Side-chain replacements in a minibinder against a CBS domain-containing protein

The target was a CBS domain-containing protein from a Saprospirales bacterium.

Target sequence: MYNCASDPVSKIMTSDVICVSPNQTMEEVERVFNENAINHLPVVNENREILGMVSKSDVYKVSYGLSVFHNRYKKVYNQSLFRSLLVSDVMTENVASLSKDKSIGVAIGIFKENLFRALPIVEDKVVVGIVTPIDIISKCVAP

Starting binder sequence: NRERDRREYLRALAEFLAAQDRFLEAEDRAEETGDDDDDEGYRLIEQVVKAHLALFRAQMKFERSQ

Backbone model:
């Protein structure tokens, strides 16, 4: 709102985006989240075109039922489940995306009308970045 | 086929809960008798994992259906 809304989203997006494929395992996704300070991964095909999103909360959601197992088997169960689930089994499909030339104001409108926590930024369906509400707050309202 | 997907989801849920019950019952028996069979425990865990995978896939299919 301090005159940032007319700027293109490409000015504030994270352009060094880690992506995953639908054929990767949730064990690999968990590792990516553990090794990086990120909360969202675009899911892409071999041409890097957007297919969906997987989040850190999706990993927790997979783990939710583990408290019903005896501690002796808990680790084996977790490993077996995470090695067997594919990204395609868990990912959110039909995610909104935004062209890199569209304004931050359009991105704000999308966040206000949806429960999305992250918005993949594309050029001809190819993922070139990611924007979060935190990016807008920190880069548009920043000191 | 949202209604068919819903029925398949509910069936997968019931099968998952049944697999969990079989595992927990086997653990209770092993604790009571002291006859701890690790091969049986791992076999039952594999069954729970398979049922859980089927549940996740059925749930996603239902959530994605029109």
């Amino acid at each position: 709102m301090y005159n940032c809304a007319s700027d293109p989203v490409s000015k504030i997006m994270t352009s060094d985006v880690i992506c995953v494929s639908p054929n990767q395992t949730m064990e690999e996704v968990e590792r990516v989240f553990n090794e990086n300070a990120i909360n969202h991964l675009p899911v892409v095909n071999e041409n890097r075109e957007i297919l969906g999103m997987v989040s850190k909360s999706d990993v927790y959601k997979v783990s939710y039922g583990l408290s019903v197992f005896h501690n002796r088997y808990k680790k084996v169960y977790n490993q077996s489940l995470f090695r067997s689930l594919l990204v395609s089994d868990v990912m959110t499909e039909n995610v909104a995306s935004l062209s890199k030339d569209k304004s931050i104001g359009v991105a704000i409108g999308i966040f206000k009308e949806n429960l999305f926590r992250a918005l993949p930024i594309v050029e001809d369906k190819v993922v070139v970045g990611i924007v979060t509400p935190i990016d807008i707050i920190s880069k548009c309202v920043a000191p | 086929n949202r209604e068919r997907d819903r029925r398949e989801y509910l069936r997968a849920l019931a099968e998952f809960l049944a697999a969990q019950d079989r595992f927990l019952e086997a653990e209770d028996r092993a604790e009571e008798t002291g006859d701890d069979d690790d091969d049986e425990g791992y076999r039952l865990i594999e069954q729970v994992v398979k049922a859980h995978l089927a549940l996740f896939r059925a749930q996603m299919k239902f959530e994605r259906s029109q």

All structures and outcomes here were computed, and none was confirmed by experiment.

Phe23→Met, in the binder's first helix, left the predicted stability of the complex about the same and was not kept. Methionine lay against the target's Phe69 and Tyr73 just as phenylalanine had, suggesting that a flexible hydrophobic chain could stand in for the ring.

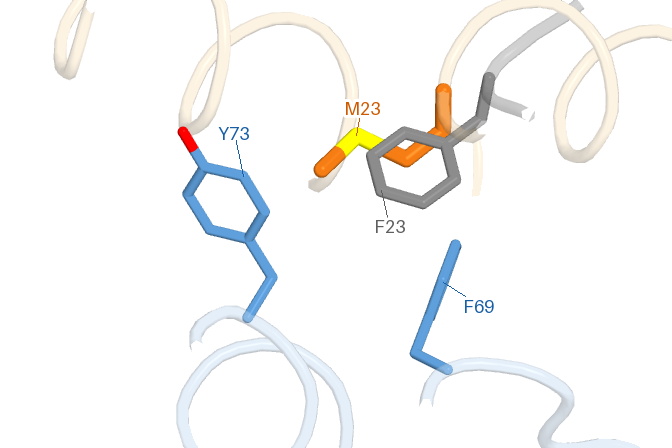
Phe23→Met beside target Phe69 and Tyr73, with the old side chain in gray, the new one in orange and target residues in blue. Here and below, any dashes link polar atoms that lie close in one sampled model; the description keeps to bonds found in a majority of the models.

Tyr42→Phe + Leu53→Met + Arg64→Pro, all in the second helix, was predicted to destabilize the complex and was dropped. Tyr42 had touched target Tyr73 and Val76, and Leu53 had met target Leu81, Ser84 and Leu85. Arg64 had formed a salt bridge with target Glu93 and hydrogen bonds to the backbone of Ser88 and Met91. The variant could not be placed reliably. Proline, which disrupts helices and cannot make those bonds, was a plausible but unproven culprit.

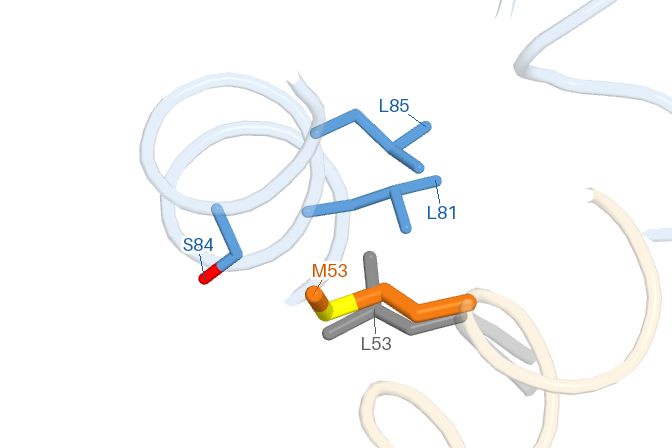
Leu53→Met with target Leu81, Ser84 and Leu85.

Asp36→Glu + Val48→Ile made no real difference to predicted stability, so the starting design stayed. In the binder's loop, glutamate preserved the salt bridge to target Arg72, while isoleucine in the second helix covered target Phe69 and Tyr77 as valine had. Binder Glu27 also gained a hydrogen bond to target His70, without evident benefit.

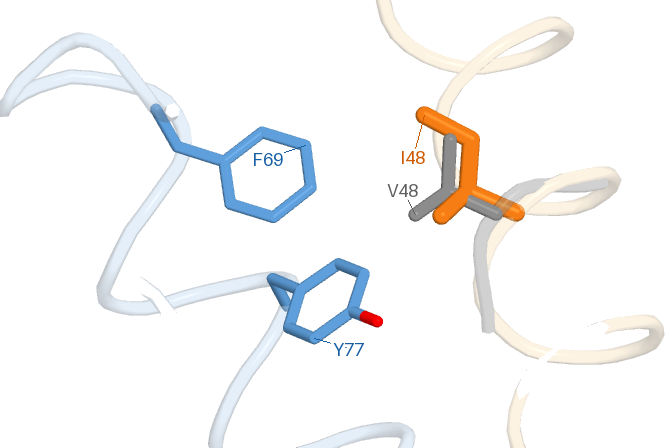
Val48→Ile beside target Phe69 and Tyr77.

The combination Phe16→Leu + Gln20→Met + Arg57→Lys was predicted to destabilize the complex and was discarded. In the first helix, Phe16 had only grazed target Tyr77, and Gln20 target Val68 and Phe69. In the second, Arg57 had formed a salt bridge with target Asp89. Lysine retained the charge, but with no dependable model of this complex, the cause remained open.

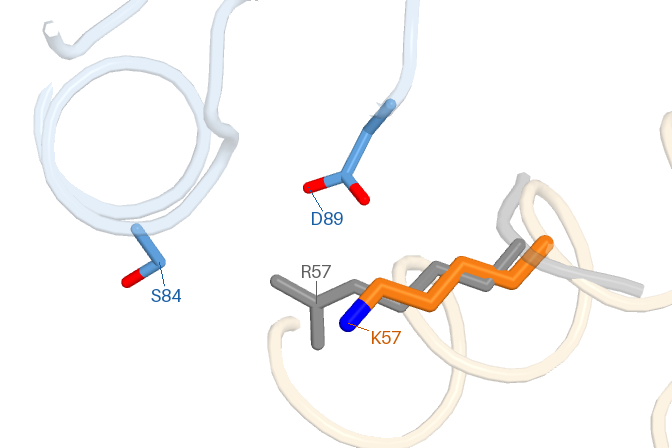
Arg57→Lys near target Ser84 and Asp89.

With Glu27→Asp + Asp36→Pro + Asp38→Ser, predicted stability held level, and the set was not adopted. Binder residues 36 and 38 gave up their salt bridges to target Arg72, but the previously peripheral position 27 gained one, plus a hydrogen bond to target His70. The backbone of Pro36 also bonded to target Arg72 and Tyr73, so gains may have offset losses.

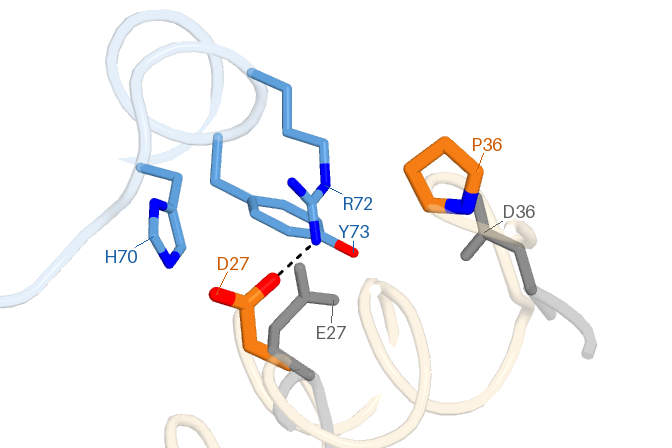
Glu27→Asp and Asp36→Pro with target His70, Arg72 and Tyr73.

Val48→Thr was predicted to stabilize the complex and became the best design so far. Threonine rested on the same target residues as valine, Phe69 and Tyr77, and binder Glu27 settled against target His70. Trading a methyl for a hydroxyl may have suited a partly exposed site, although no new hydrogen bond appeared to explain the gain.

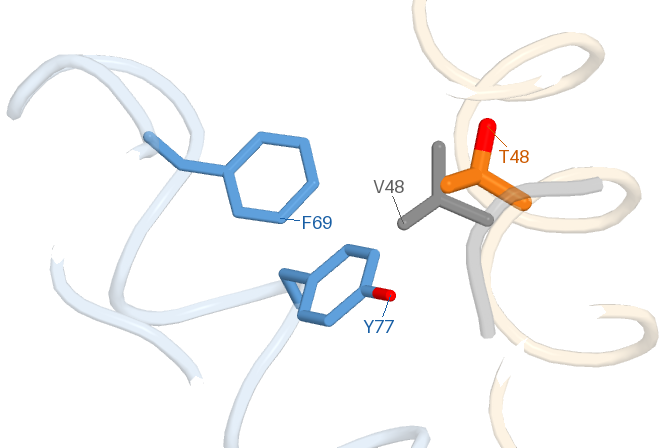
Val48→Thr beside target Phe69 and Tyr77.

Leu24→Ile was neutral in the prediction and was left behind. Leucine at this first-helix position had made no consistent contact, whereas isoleucine reached target Val68, a hydrophobic touch that apparently added little.

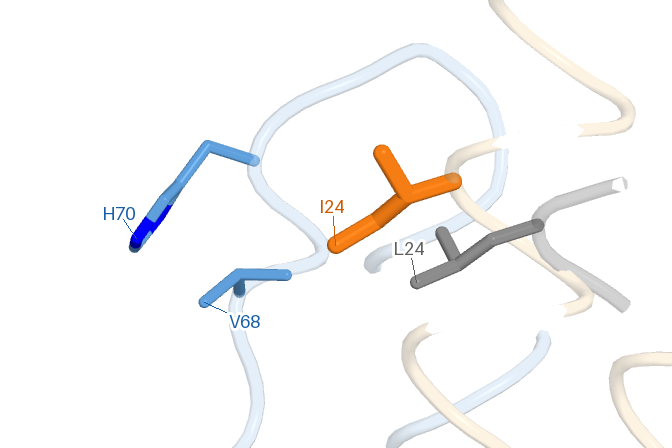
Leu24→Ile near target Val68 and His70.

Predicted stability hardly moved with Asp36→Trp, which was not retained. The loop exchanged a salt bridge to target Arg72 for a large ring lying against Arg72 and Tyr73. Binder Asp38 gained a hydrogen bond to that tyrosine, and binder Ile45 reached target Val76. These contacts seemed to compensate for the lost charge pair.

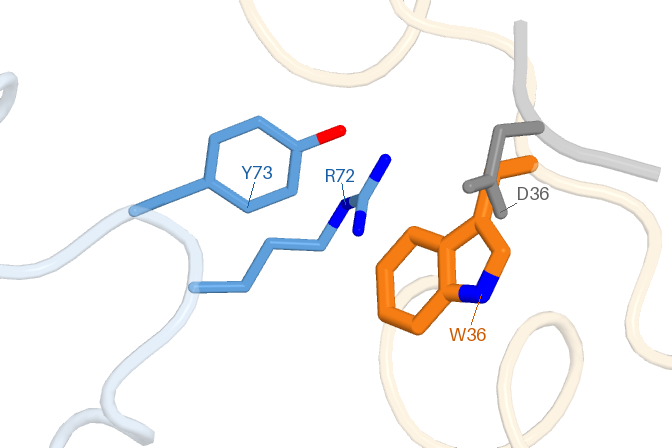
Asp36→Trp with target Arg72 and Tyr73.

Val49→Met was predicted to destabilize the complex and was rejected. From the middle of the second helix, valine had nestled among target Tyr77, Ser80 and Leu81. The methionine variant yielded no trustworthy arrangement, perhaps because its longer chain did not fit where the helices came together.

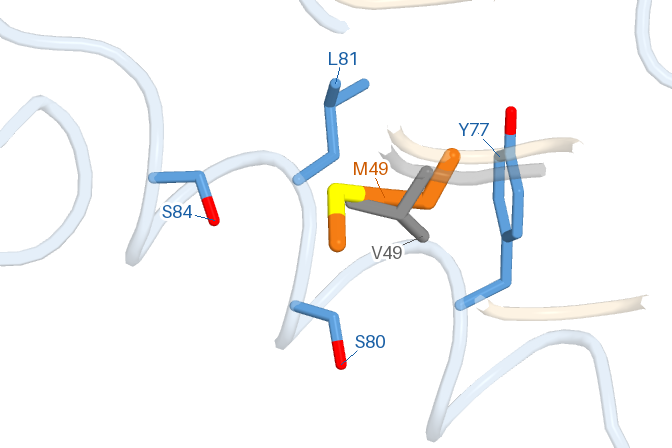
Val49→Met among target Tyr77, Ser80, Leu81 and Ser84.

For Leu24→Val + Tyr42→Ala + Arg64→Leu, the prediction was a destabilized complex, and the variant was dropped. Its placement was uncertain. Leu24 had had no regular contact to lose, but alanine removed the ring that had met target Tyr73 and Val76, and leucine could not reproduce arginine's bonds to target Ser88, Met91 and Glu93. Either loss could have mattered.

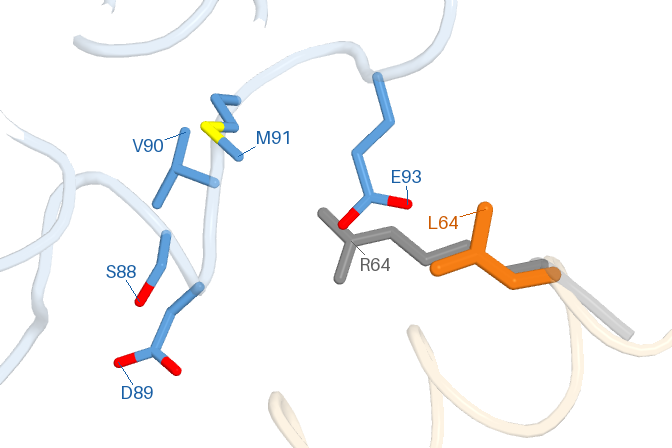
Arg64→Leu, overlaid on the earlier design's pose, with target Ser88, Asp89, Val90, Met91 and Glu93.

Glu27→Gln brought no appreciable change in predicted stability and was not kept. Both side chains reached from the first helix to target His70 and Tyr73, which suggested that the negative charge there contributed little.

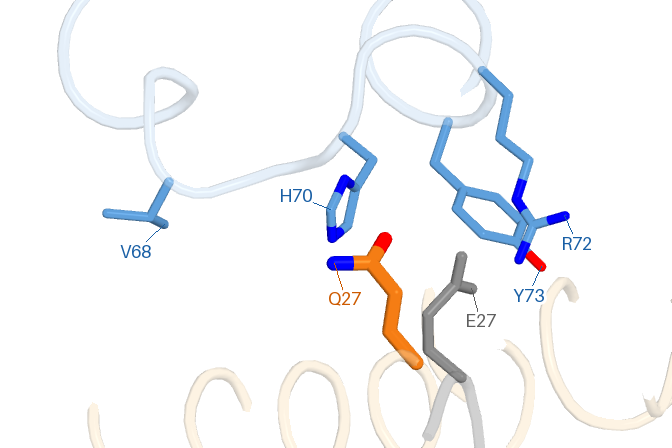
Glu27→Gln near target Val68, His70, Arg72 and Tyr73.

Thr48→Ser left the complex about as stable in the prediction, so threonine stayed. Serine lost touch with target Phe69 and only brushed Tyr77. Since serine matched threonine, while isoleucine had merely matched valine, a small polar side chain seemed to matter more here than the extent of packing.

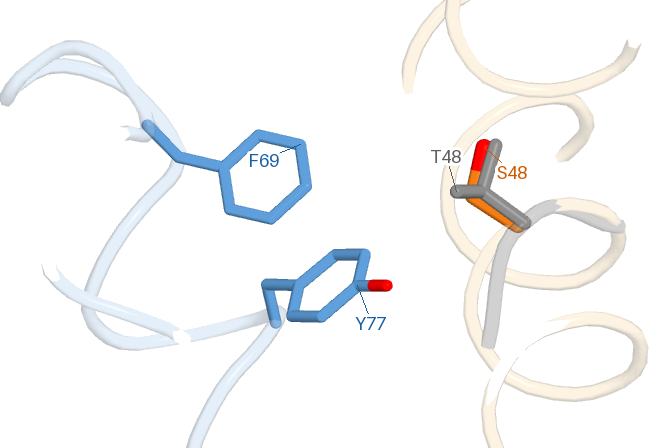
Thr48→Ser beside target Phe69 and Tyr77.

Glu27→Leu + Asp36→Glu + Phe56→Val was predicted to stabilize the complex, and all three replacements entered the best design so far. Leu27 kept contact with target Tyr73 but not His70, and Glu36 added packing to the salt bridge with target Arg72. In the second helix, Val56 touched only target Leu85, where phenylalanine had also reached Val62 and Val90. Binder Phe23 lost contact with target Phe69. These changes did not readily explain the gain, and no single replacement could be credited.

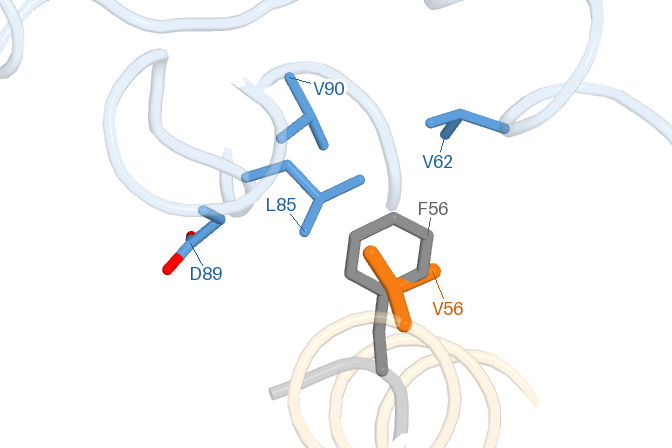
Phe56→Val with target Val62, Leu85, Asp89 and Val90.

Tyr42→Met was predicted neither to stabilize nor to destabilize the complex, and tyrosine remained. Methionine held on to target Val76 but let go of Tyr73, so an aromatic ring appeared dispensable here, at least with a sizeable hydrophobic substitute.

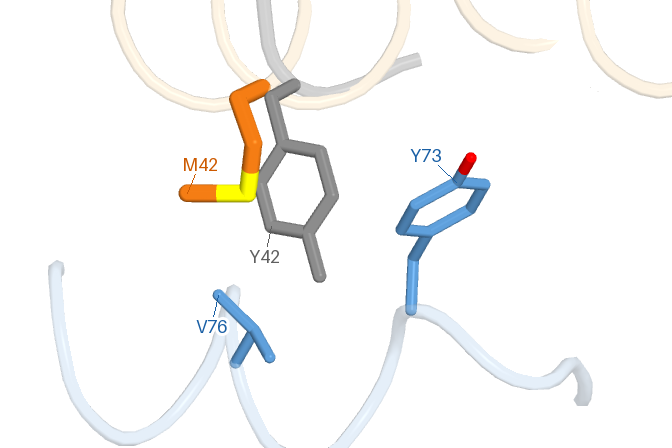
Tyr42→Met beside target Tyr73 and Val76.

Gly41→Ile stabilized the predicted complex and was carried forward. Glycine, early in the second helix, had scarcely reached target Tyr73. Isoleucine leaned on that ring, while binder Phe23 lost contact with it. The new side chain may have filled a gap, and replacing a flexible glycine may also have steadied the helix.

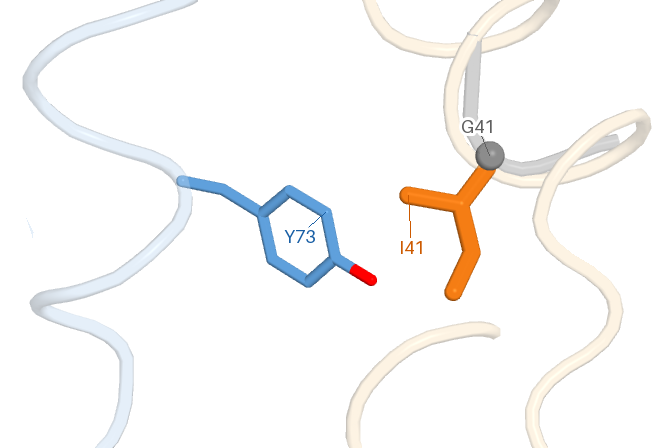
Gly41→Ile next to target Tyr73.

His52→Tyr was predicted to destabilize the complex severely and was discarded. Histidine, central in the second helix, had hydrogen-bonded to target Tyr77 while touching Tyr64 and Leu81. No reliable bound structure emerged with tyrosine, whose longer ring probably crowded the site or misplaced the polar group.

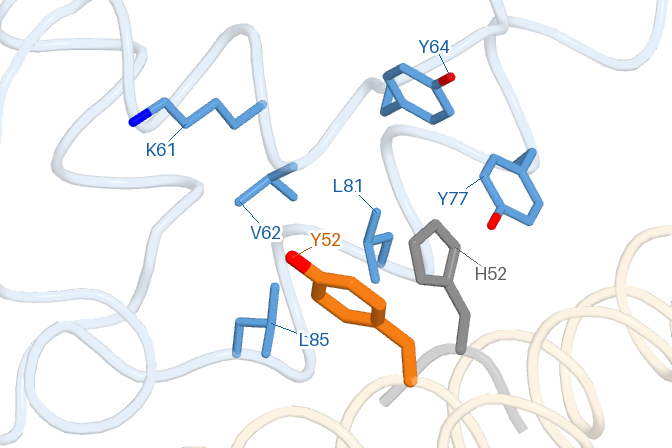
His52→Tyr among target Val62, Tyr64, Tyr77, Leu81 and Leu85.

His52→Gln had essentially no effect on predicted stability, and histidine was retained. Glutamine preserved the hydrogen bond to target Tyr77 and the contact with Leu81, and exchanged packing against target Tyr64 for a bond to the backbone of Val62. Its similar reach and polarity likely made it an adequate substitute.

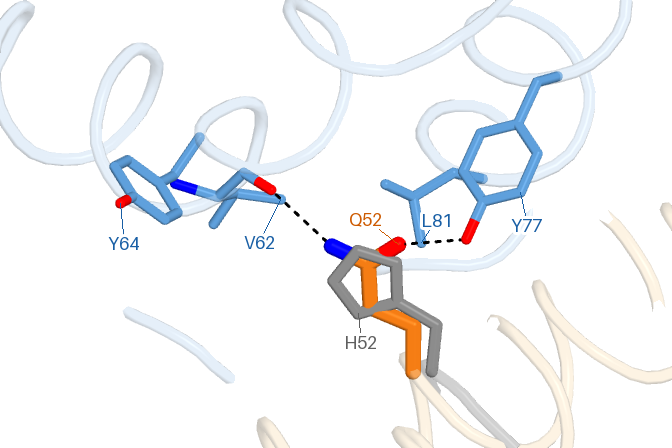
His52→Gln with target Val62, Tyr64, Tyr77 and Leu81.

Phe16→Val + His52→Val produced a large predicted destabilization and was rejected. Position 16 lost its contact with target Tyr64. Val52 still met target Leu81, but lost Tyr64 and could not hydrogen-bond to Tyr77. Binder Thr48 regained target Phe69 without rescuing the complex. This fitted a need for a well-placed polar group at 52, although the replacement at 16 may have contributed.

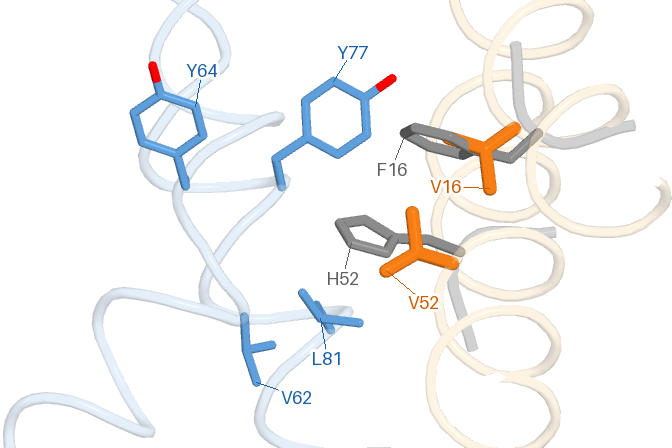
His52→Val and Phe16→Val with target Val62, Tyr64, Tyr77 and Leu81.

Gln20→Arg + Leu53→Val was predicted to stabilize the complex, and both replacements were kept. Gln20 had touched and hydrogen-bonded to target Tyr64, whereas arginine lay against target Leu66. Valine at 53 retained target Ser84 and Leu85 but no longer reached Leu81. The contacts gave no clear reason for the gain, and neither replacement was tried alone.

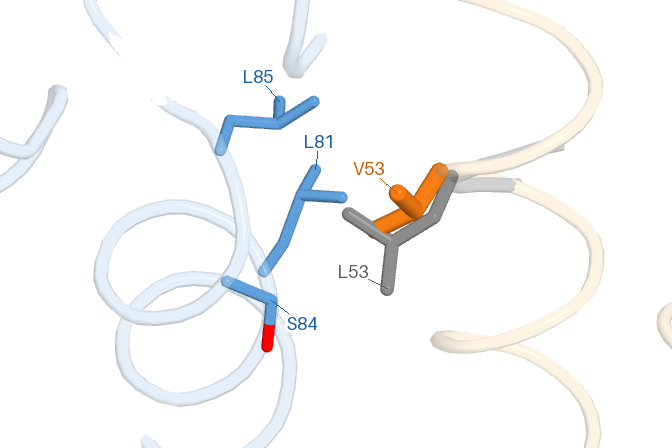
Leu53→Val beside target Leu81, Ser84 and Leu85.

That variant was the best design overall, carrying Gln20→Arg + Glu27→Leu + Asp36→Glu + Gly41→Ile + Val48→Thr + Leu53→Val + Phe56→Val. Its complex was predicted to be far more stable than the starting one, with a confidently modelled interface.

Final binder sequence: NRERDRREYLRALAEFLAARDRFLEALDRAEETGDEDDDEIYRLIEQTVKAHVALVRAQMKFERSQ

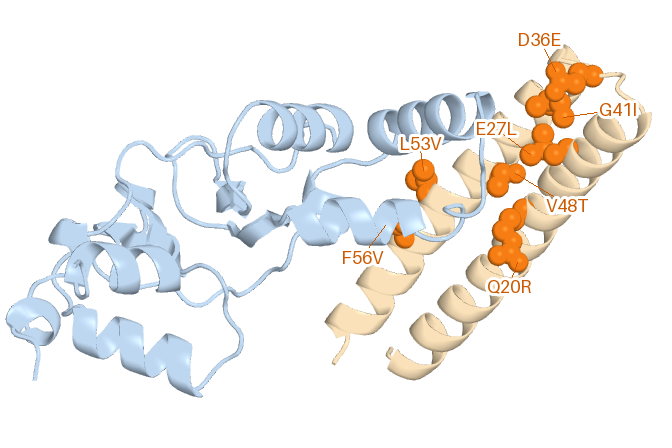
The whole final complex, with the target in pale blue, the binder in pale orange and side chains that differ from the start as orange spheres.

Taken together, the predictions favored hydrophobic cover for the target's aromatic patch of Phe69, Tyr73 and Tyr77. The binder supplied it through Phe23, Leu24 and Leu27 in the first helix and Ile41, Tyr42, Ile45 and Val49 in the second. Isoleucine was preferred to glycine at 41, and a small hydroxyl-bearing residue suited 48. Position 52 did best with histidine or glutamine, each hydrogen-bonding to target Tyr77. Compact valines at 53 and 56 sufficed against target Leu85, though both arrived alongside other replacements.

The favored design also paired charges at either end: binder Glu36 and Asp38 with target Arg72, binder Arg57 with target Asp89, and binder Arg64 with target Glu93. The loop around 36 tolerated varied chemistry, whereas every variant that altered Arg57 or Arg64 fared worse, always with other replacements present. The predictions therefore favored leaving those arginines alone, and avoiding methionine at 49, tyrosine at 52 and probably any residue at 52 unable to make its hydrogen bond.